# Shaping a nanobody against the toxin RelE

The target is an addiction module toxin of the RelE family, from the Patescibacteria group of bacteria. The sequence used here may represent just one domain of the protein.

Target sequence: MFENLKTTIYYYTFSGRENPIKEFLDSLEETQQVKVLRLFQSIEEYGLQAVAPHLKKVTGTPLWEMRILGKDNIRIFYVVPKKNAVLVLHGFIKKKQKTPRGEIDLALQRYDKWKRGLTG

The site of interest is a largely helical surface with a short strand alongside, mixing charged and hydrophobic side chains. The binder is a 118-residue nanobody, a single antibody domain with the binding loops CDR1, CDR2 and CDR3.

Starting nanobody: EVQLVESGGGLVQPGGSLRLSCAASGFTFSLDVYSWVRQAPGKGLEWIGRIALGIITKYNPSLQSLVTISRDNSKNTLYLQMNSLRAEDTATYYCARGDYIGGPLEYWGQGTTVTVSS

Predicted starting complex, target first:
């Protein structure tokens, strides 16, 4: 391995060609992008426990949520498929107090596809 | 099409400093991740470090005190500053690009050679 990481972050990809996580991150303002990527770097270097205040379990699902605090309202759904790995499934900007069910369902759908090896 | 061209290599005396450049073309995304990697003669690849968004750096801990990576977005140019060079730093130095942090390095330059010798 070229890098000596505590945790490896993987992005969900569709059919090996499209990267919806990269597309979401590309859509953010630069200051928002910096916040997300610094959070990812902290996870890579020190593990999920280092960013615990940003993390929350999505009750009733295998999903976890990373929260970019403050007025940005960025949410990122992920799972821990194995020791020292994080699979990022879906990102969105929360516009309402309650998380839309569609965002959770999309992340769950992507996780199911990833488990079956359909993403490539 | 992404193209990467390294330059700035050459002969340098022990204890000296050198700045390598990597000219990048054919890309449009600001989230790209650029890495410097080196290969000493007869050795494997050694990762030096990376930069994302032109400001978010990470280094190989064994080289961290000797190197600095920076990017000038206005020139699409990546830099590797190396200080206190020694004979063991003799290597071919490559820049490489991936589409995101944690992803594969898919684009590589041809490399520039640095020789540290009296």
């Amino acid at each position: 391995m070229f890098e000596n990481l505590k945790t490896t972050i993987y992005y969900y990809t569709f059919s090996g060609r499209e990267n919806p996580i990269k597309e979401f991150l590309d859509s953010l303002e630069e200051t928002q992008q910096v916040k997300v990527l610094r959070l990812f770097q902290s996870i890579e270097e020190y593990g999920l426990q280092a960013v615990a205040p940003h993390l929350k379990k999505v009750t009733g699902t295998p999903l976890w949520e990373m929260r970019i605090l403050g007025k940005d309202n960025i949410r990122i759904f992920y799972v821990v498929p194995k020791k020292n790995a994080v699979l990022v499934l879906h990102g969105f900007i929360k516009k309402k107090q309650k998380t839309p069910r569609g965002e959770i369902d999309l992340a769950l759908q992507r996780y199911d596809k990833w488990k079956r090896g359909l993403t490539g | 099409e992404v193209q990467l061209v390294e330059s700035g290599g050459g002969l340098v005396q022990p204890g000296g400093s050198l700045r390598l450049s990597c000219a990048a073309s054919g890309f449009t995304f600001s989230l790209d991740v650029y890495s410097w990697v080196r290969q000493a003669p007869g050795k494997g690849l050694e990762w030096i470090g990376r930069i994302a968004l032109g400001i978010i750096t990470k280094y190989n801990p064994s080289l961290q005190s000797l190197v600095t990576i920076s990017r000038d977005n206005s020139k699409n140019t990546l830099y590797l500053q190396m200080n206190s060079l020694r004979a063991e730093d003799t290597a071919t130095y490559y820049c490489a690009r991936g589409d995101y942090i944690g992803g594969p390095l898919e684009y590589w330059g041809q490399g520039t050679t640095v020789t540290v010798s009296s």

All the structures here are computed rather than measured, as is every verdict on whether a change strengthens binding, weakens it or leaves it alone. Residues are numbered sequentially along each chain, not by an antibody scheme. Each variant changes the running best nanobody and is compared with it, beginning with the starting design, which has no reliable placement on the target.

## The CDR2 and CDR3 loops

Q: The binder's I56 lies in CDR2, with no contacts that can be assigned in the starting design. What does I56T do?

A: The predicted effect is negative. Threonine keeps isoleucine's branching but is smaller and more polar. Neither design docks convincingly, so contacts cannot explain the result.

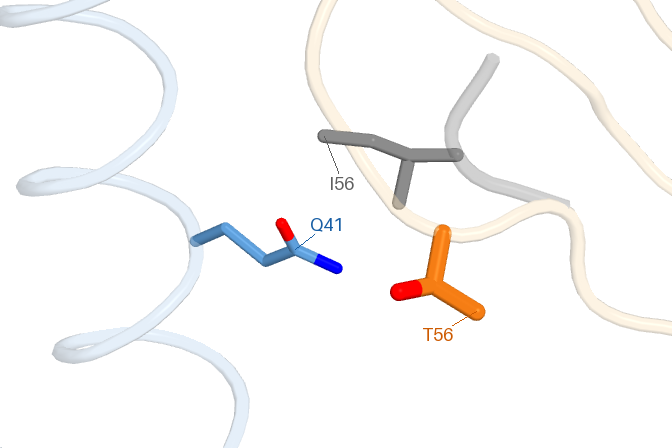
I56T near target Q41, with the old binder laid onto the new pose, the old side chain in gray, the new one in orange and the target's residues in blue. Each close-up shows one of several predicted models, with close polar atoms joined by dashes; the description keeps to bonds found in a majority of the models.

Q: In CDR3, the binder's G102 also has no known partners. How does G102Y fare?

A: This change has a negative predicted effect, and the placement stays uncertain. A large aromatic ring in place of glycine may restrict the shapes the loop can take.

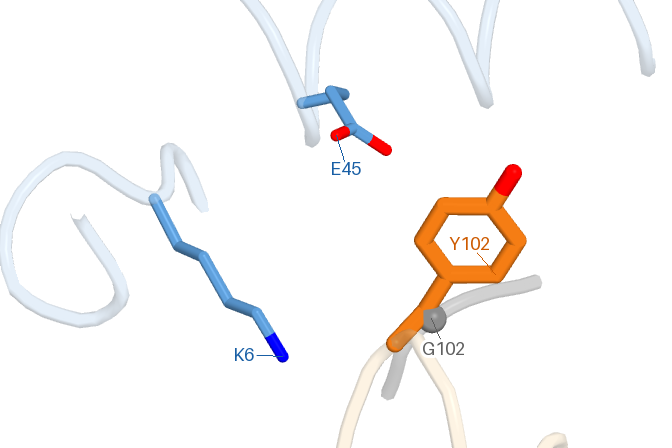
G102Y with target K6 and E45, the old binder laid onto the new pose.

Q: Back at the binder's I56, still without defined contacts, what about I56F?

A: Again the predicted effect is negative, with no dependable pose. Phenylalanine is hydrophobic like isoleucine, which suggests that greasiness alone is not enough here.

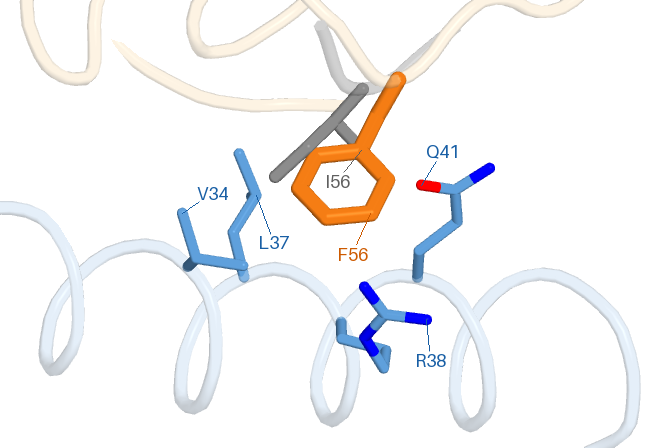
I56F with target V34, L37, R38 and Q41.

Q: T57N/I101M changes a CDR2 residue and a CDR3 residue, neither with established contacts. What happens?

A: Together they have a negative predicted effect, so the starting design remains the running best. Both changes remove branching next to the backbone, but the pose is unresolved and neither can be blamed individually.

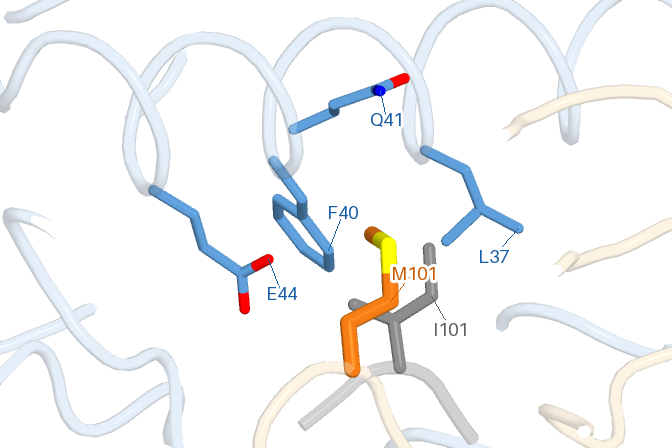
I101M with target L37, F40, Q41 and E44.

## The CDR1 loop

Q: The binder's L31 sits in CDR1, its partners unknown. What comes of L31I, which swaps leucine for its isomer?

A: The predicted effect is positive, and L31I is carried forward. The nanobody now takes a definite position, with I31 resting against target K22, L25 and L37 and a backbone hydrogen bond linking it to target D26. Isoleucine branches closer to the backbone than leucine, which may both steady the loop and fit this hydrophobic patch better.

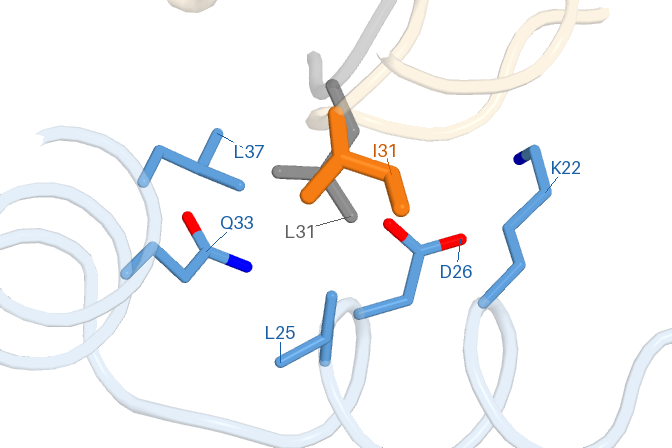
L31I with target K22, L25, D26, Q33 and L37.

Q: In the new running best, the binder's F29 lies against target K22 and D26. What does removing its ring with F29A do?

A: The change is predicted to be about neutral and is not kept. A29 only grazes target D26. Elsewhere, binder S30 gains a hydrogen bond to the backbone of target D26, and binder R50 gains one to target Q41. Meanwhile binder I31 loses touch with target K22, and binder T57 loses its backbone hydrogen bond to target Q41. These gains and losses may roughly cancel.

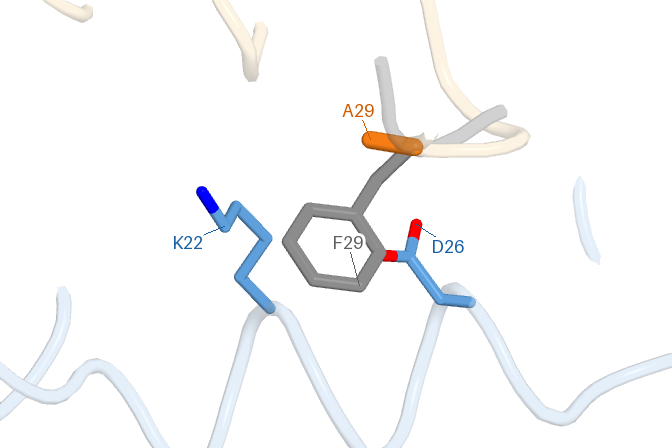
F29A with target K22 and D26.

## Across the three loops

Q: The binder's G102 now brushes target I9 and E44. How does G102R turn out?

A: The predicted effect is strongly negative, and the nanobody no longer docks reliably. Arginine could in principle pair with target E44, but tyrosine also did poorly at this position. The loop probably needs glycine's small size or backbone freedom.

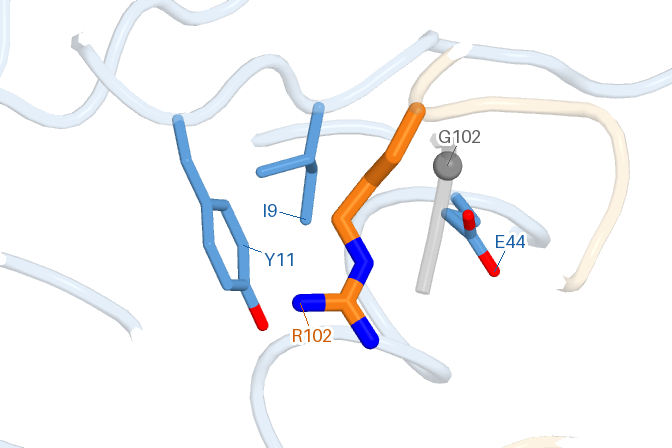
G102R laid onto the earlier design's pose, with target I9, Y11 and E44.

Q: In CDR2, binder A52 lightly touches target L37, while binder K58 leans on target L5 and E45. What is the result of A52Y/K58L?

A: The pair has a negative predicted effect and leaves the pose uncertain. Tyrosine may crowd the interface, or leucine may remove a useful positive charge near the target's glutamates. This variant cannot separate the two.

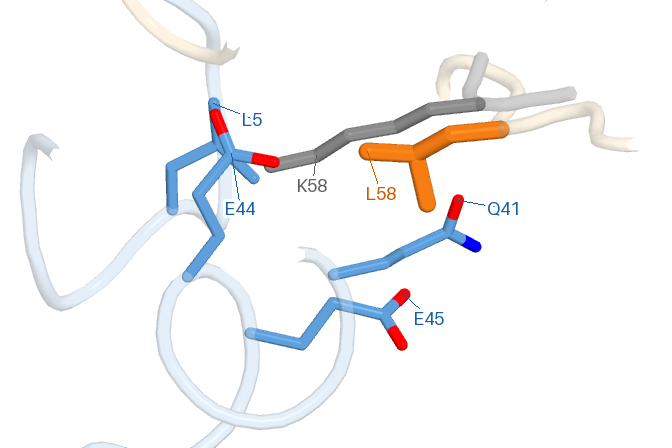
K58L with target L5, Q41, E44 and E45.

Q: F29G removes the whole binder side chain that covers target K22 and D26. Does it matter?

A: The predicted effect is roughly neutral, and F29 stays. Like alanine, glycine keeps only a faint contact with target D26. Hydrogen bonds again appear from binder S30 to the backbone of target D26 and from binder R50 to target Q41, while binder I31 parts from target K22. In this design, other residues seem able to compensate for the ring.

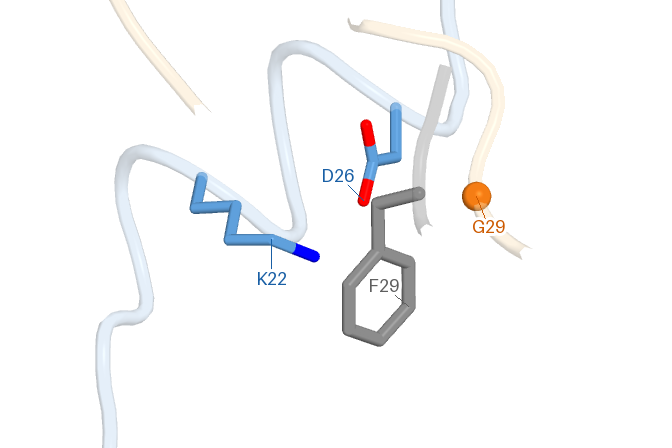
F29G with target K22 and D26.

Q: The binder's I55, in CDR2, touches target V34. What follows from the polar change I55N?

A: It comes out about neutral in the prediction and is set aside. N55 finds no lasting partner. Binder L53 trades target L37 for E30, and binder I56 trades target V34 for Q41. The loop appears to adjust, so a hydrophobic contact at position 55 may be dispensable.

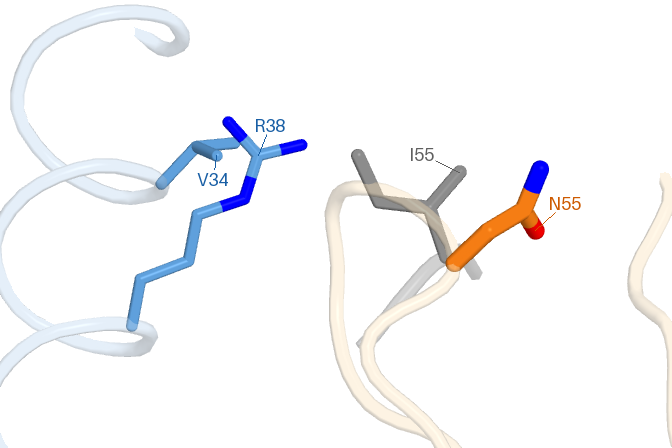
I55N with target V34 and R38.

## Where CDR1 and CDR2 meet the helices

Q: The binder's S30 forms hydrogen bonds with target D26 and Q33. What does the longer, charged side chain of S30R do?

A: Its predicted effect is positive, and S30R joins L31I in the running best. R30 hydrogen bonds to target Q33 and has a backbone hydrogen bond with target D26. Farther away, binder D99 gains a salt bridge with target K22, binder F29 reaches target E23, and binder I101 meets target E44, although binder R50 loses its salt bridge to that glutamate. Since arginine has the same partners as serine, the benefit may come from this wider resettling.

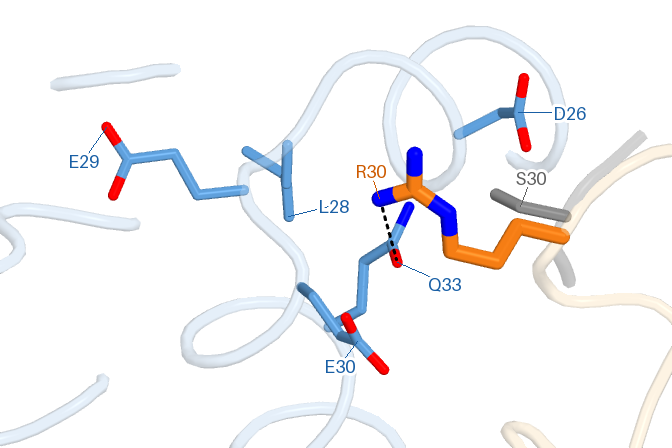
S30R with target D26, L28, E29, E30 and Q33.

Q: Binder G54 has no consistent target contact, and its neighbour I55 sits against target V34. How does G54S/I55V compare?

A: The pair has a positive predicted effect, and both changes are kept. S54 skims target E30, while the smaller V55 still reaches target V34. Binder R50 gains a hydrogen bond to target Q41, and binder K58 loses a salt bridge with target E3. CDR2 may sit better against the helix, but neither change can take the credit alone.

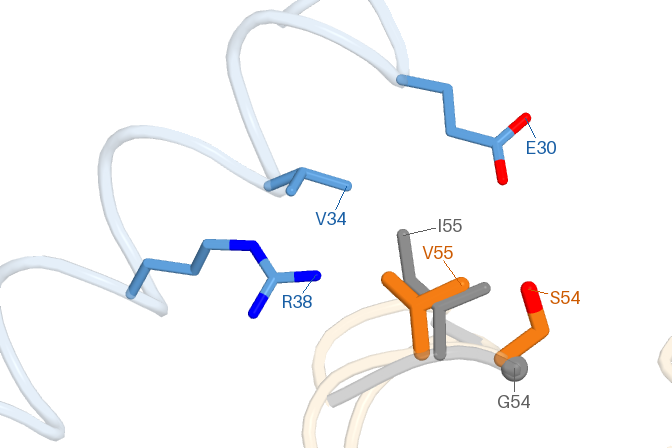
G54S/I55V with target E30, V34 and R38.

## The CDR1 and CDR3 sides of the interface

Q: With S30R and G54S/I55V in place, binder F29 still rests on target K22 and D26. What does F29G do in this setting?

A: Here the predicted effect is negative. G29 makes only glancing contact with target K22. Binder I31 shifts from target K22 to D26, gaining a backbone hydrogen bond there. Binder R30 loses its hydrogen bond to target Q33, and binder D32 loses its salt bridge with target K22.

The earlier F29G variant gained a hydrogen bond through binder S30, which is now arginine. That may be why a flexible glycine is harder to accommodate: a neutral result need not carry over to a new background.

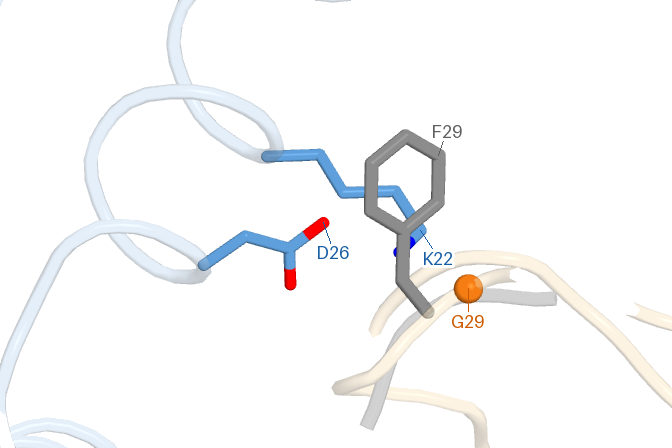
F29G with target K22 and D26.

Q: Binder I31 nestles among target K22, L25, Q33 and L37. What happens when I31L restores the starting residue?

A: A strongly negative effect is predicted. L31 touches target L25 and D26 but misses K22, Q33 and L37. The disturbance spreads: binder F29 and D99 lose their packing against target D26 and K22 respectively, and binder R50 loses its hydrogen bond to target Q41. Isoleucine wins the comparison in both directions, which suggests that its shape helps position the whole interface.

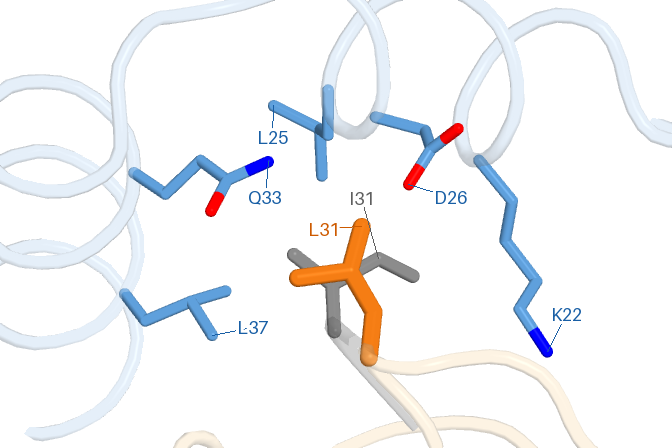
I31L with target K22, L25, D26, Q33 and L37.

Q: In the running best, binder G102 lies just within reach of target T8 and E44. How does G102R fare on this background?

A: The predicted effect is once more strongly negative, with no trustworthy pose. The intervening changes in CDR1 and CDR2 have apparently made no room for a large residue here.

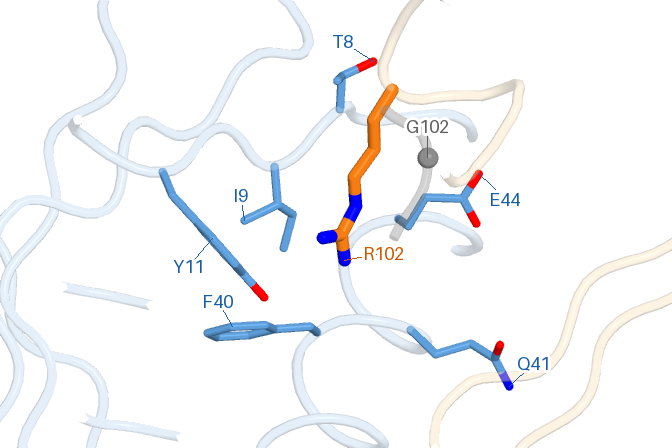
G102R laid onto the earlier design's pose, with target T8, I9, Y11, F40, Q41 and E44.

Q: F29S puts a small polar residue where the binder's ring meets target K22 and D26. What is its effect?

A: The prediction is essentially neutral, so the running best keeps F29. S29 hydrogen bonds to target D26, and binder I31 also gains contact with that aspartate. The new bond may make up for the ring in a way that glycine, on the same background, cannot.

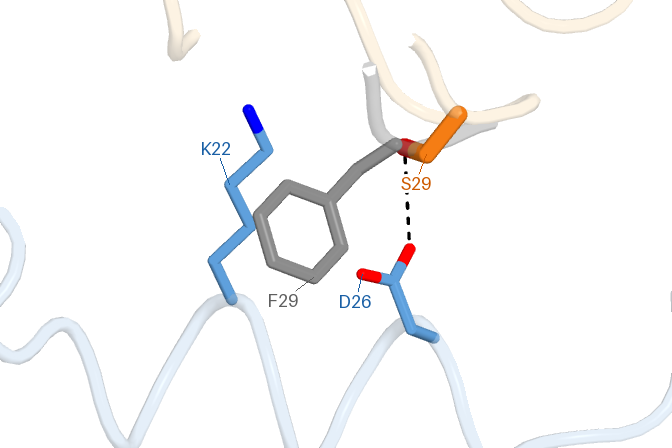
F29S with target K22 and D26.

Q: The binder's E106, in CDR3, makes no persistent contact with the target. What does shortening it with E106D do?

A: The predicted effect is positive, and the change is kept. D106 retains the negative charge and likewise has no regular partner on the target, so the contacts do not explain the gain.

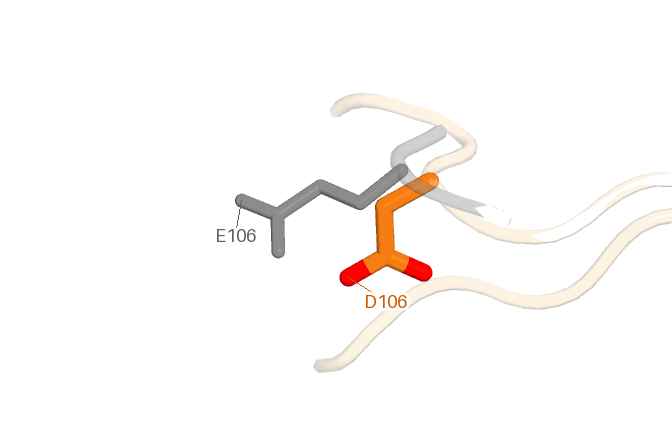
E106D, with no target residue close enough to be drawn.

## The whole interface

The best design overall carries S30R/L31I/G54S/I55V/E106D. Relative to the start, the combined predicted effect is strongly positive, although confidence in the modelled interface is only moderate.

Final nanobody: EVQLVESGGGLVQPGGSLRLSCAASGFTFRIDVYSWVRQAPGKGLEWIGRIALSVITKYNPSLQSLVTISRDNSKNTLYLQMNSLRAEDTATYYCARGDYIGGPLDYWGQGTTVTVSS

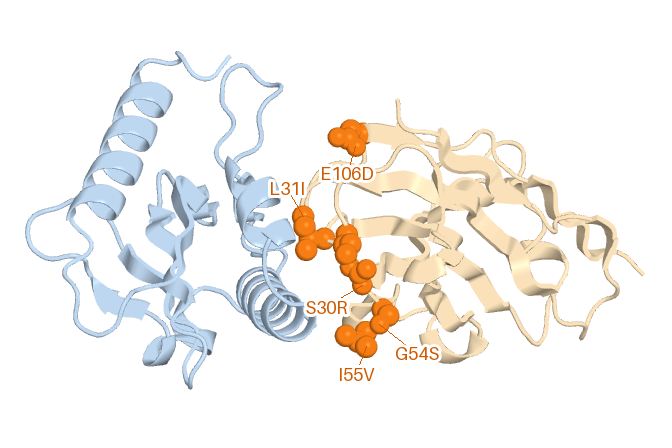
The final complex, with the target in pale blue, the binder in pale orange and the side chains that differ from the start as orange spheres.

In CDR1, the predictions most clearly favor isoleucine at binder position 31, set against target K22, L25, Q33 and L37. They also prefer arginine to serine at binder position 30, next to target D26. Binder position 29 is more forgiving, with phenylalanine and serine doing about equally well.

In CDR2, the modelled interface lays the binder's hydrophobic L53, V55 and I56 over the helix bearing target V34 and L37, and binder S54 and V55 are favored as a pair. In CDR3, binder Y100 covers the target strand from I9 to Y11, and binder I101 meets target L37, Q41 and E44. Complementary charges complete the site: binder D32 and D99 pair with target K22, and binder R50 and K58 with target E44. Most of these roles are read from the model and were not tested by single changes. Aspartate is favored over glutamate at binder position 106, for no evident reason.

On the binder, the predictions argue against leucine at 31, a bulky replacement for G102, glycine at 29 in the later background, and the A52Y/K58L pair. Threonine or phenylalanine at 56 and T57N/I101M are also disfavored, though they were tried only before the pose was defined. What this target appears to want is closely fitting hydrophobic side chains on its helices, acidic residues by its K22, basic ones by its E44, and a glycine where CDR3 passes its strand.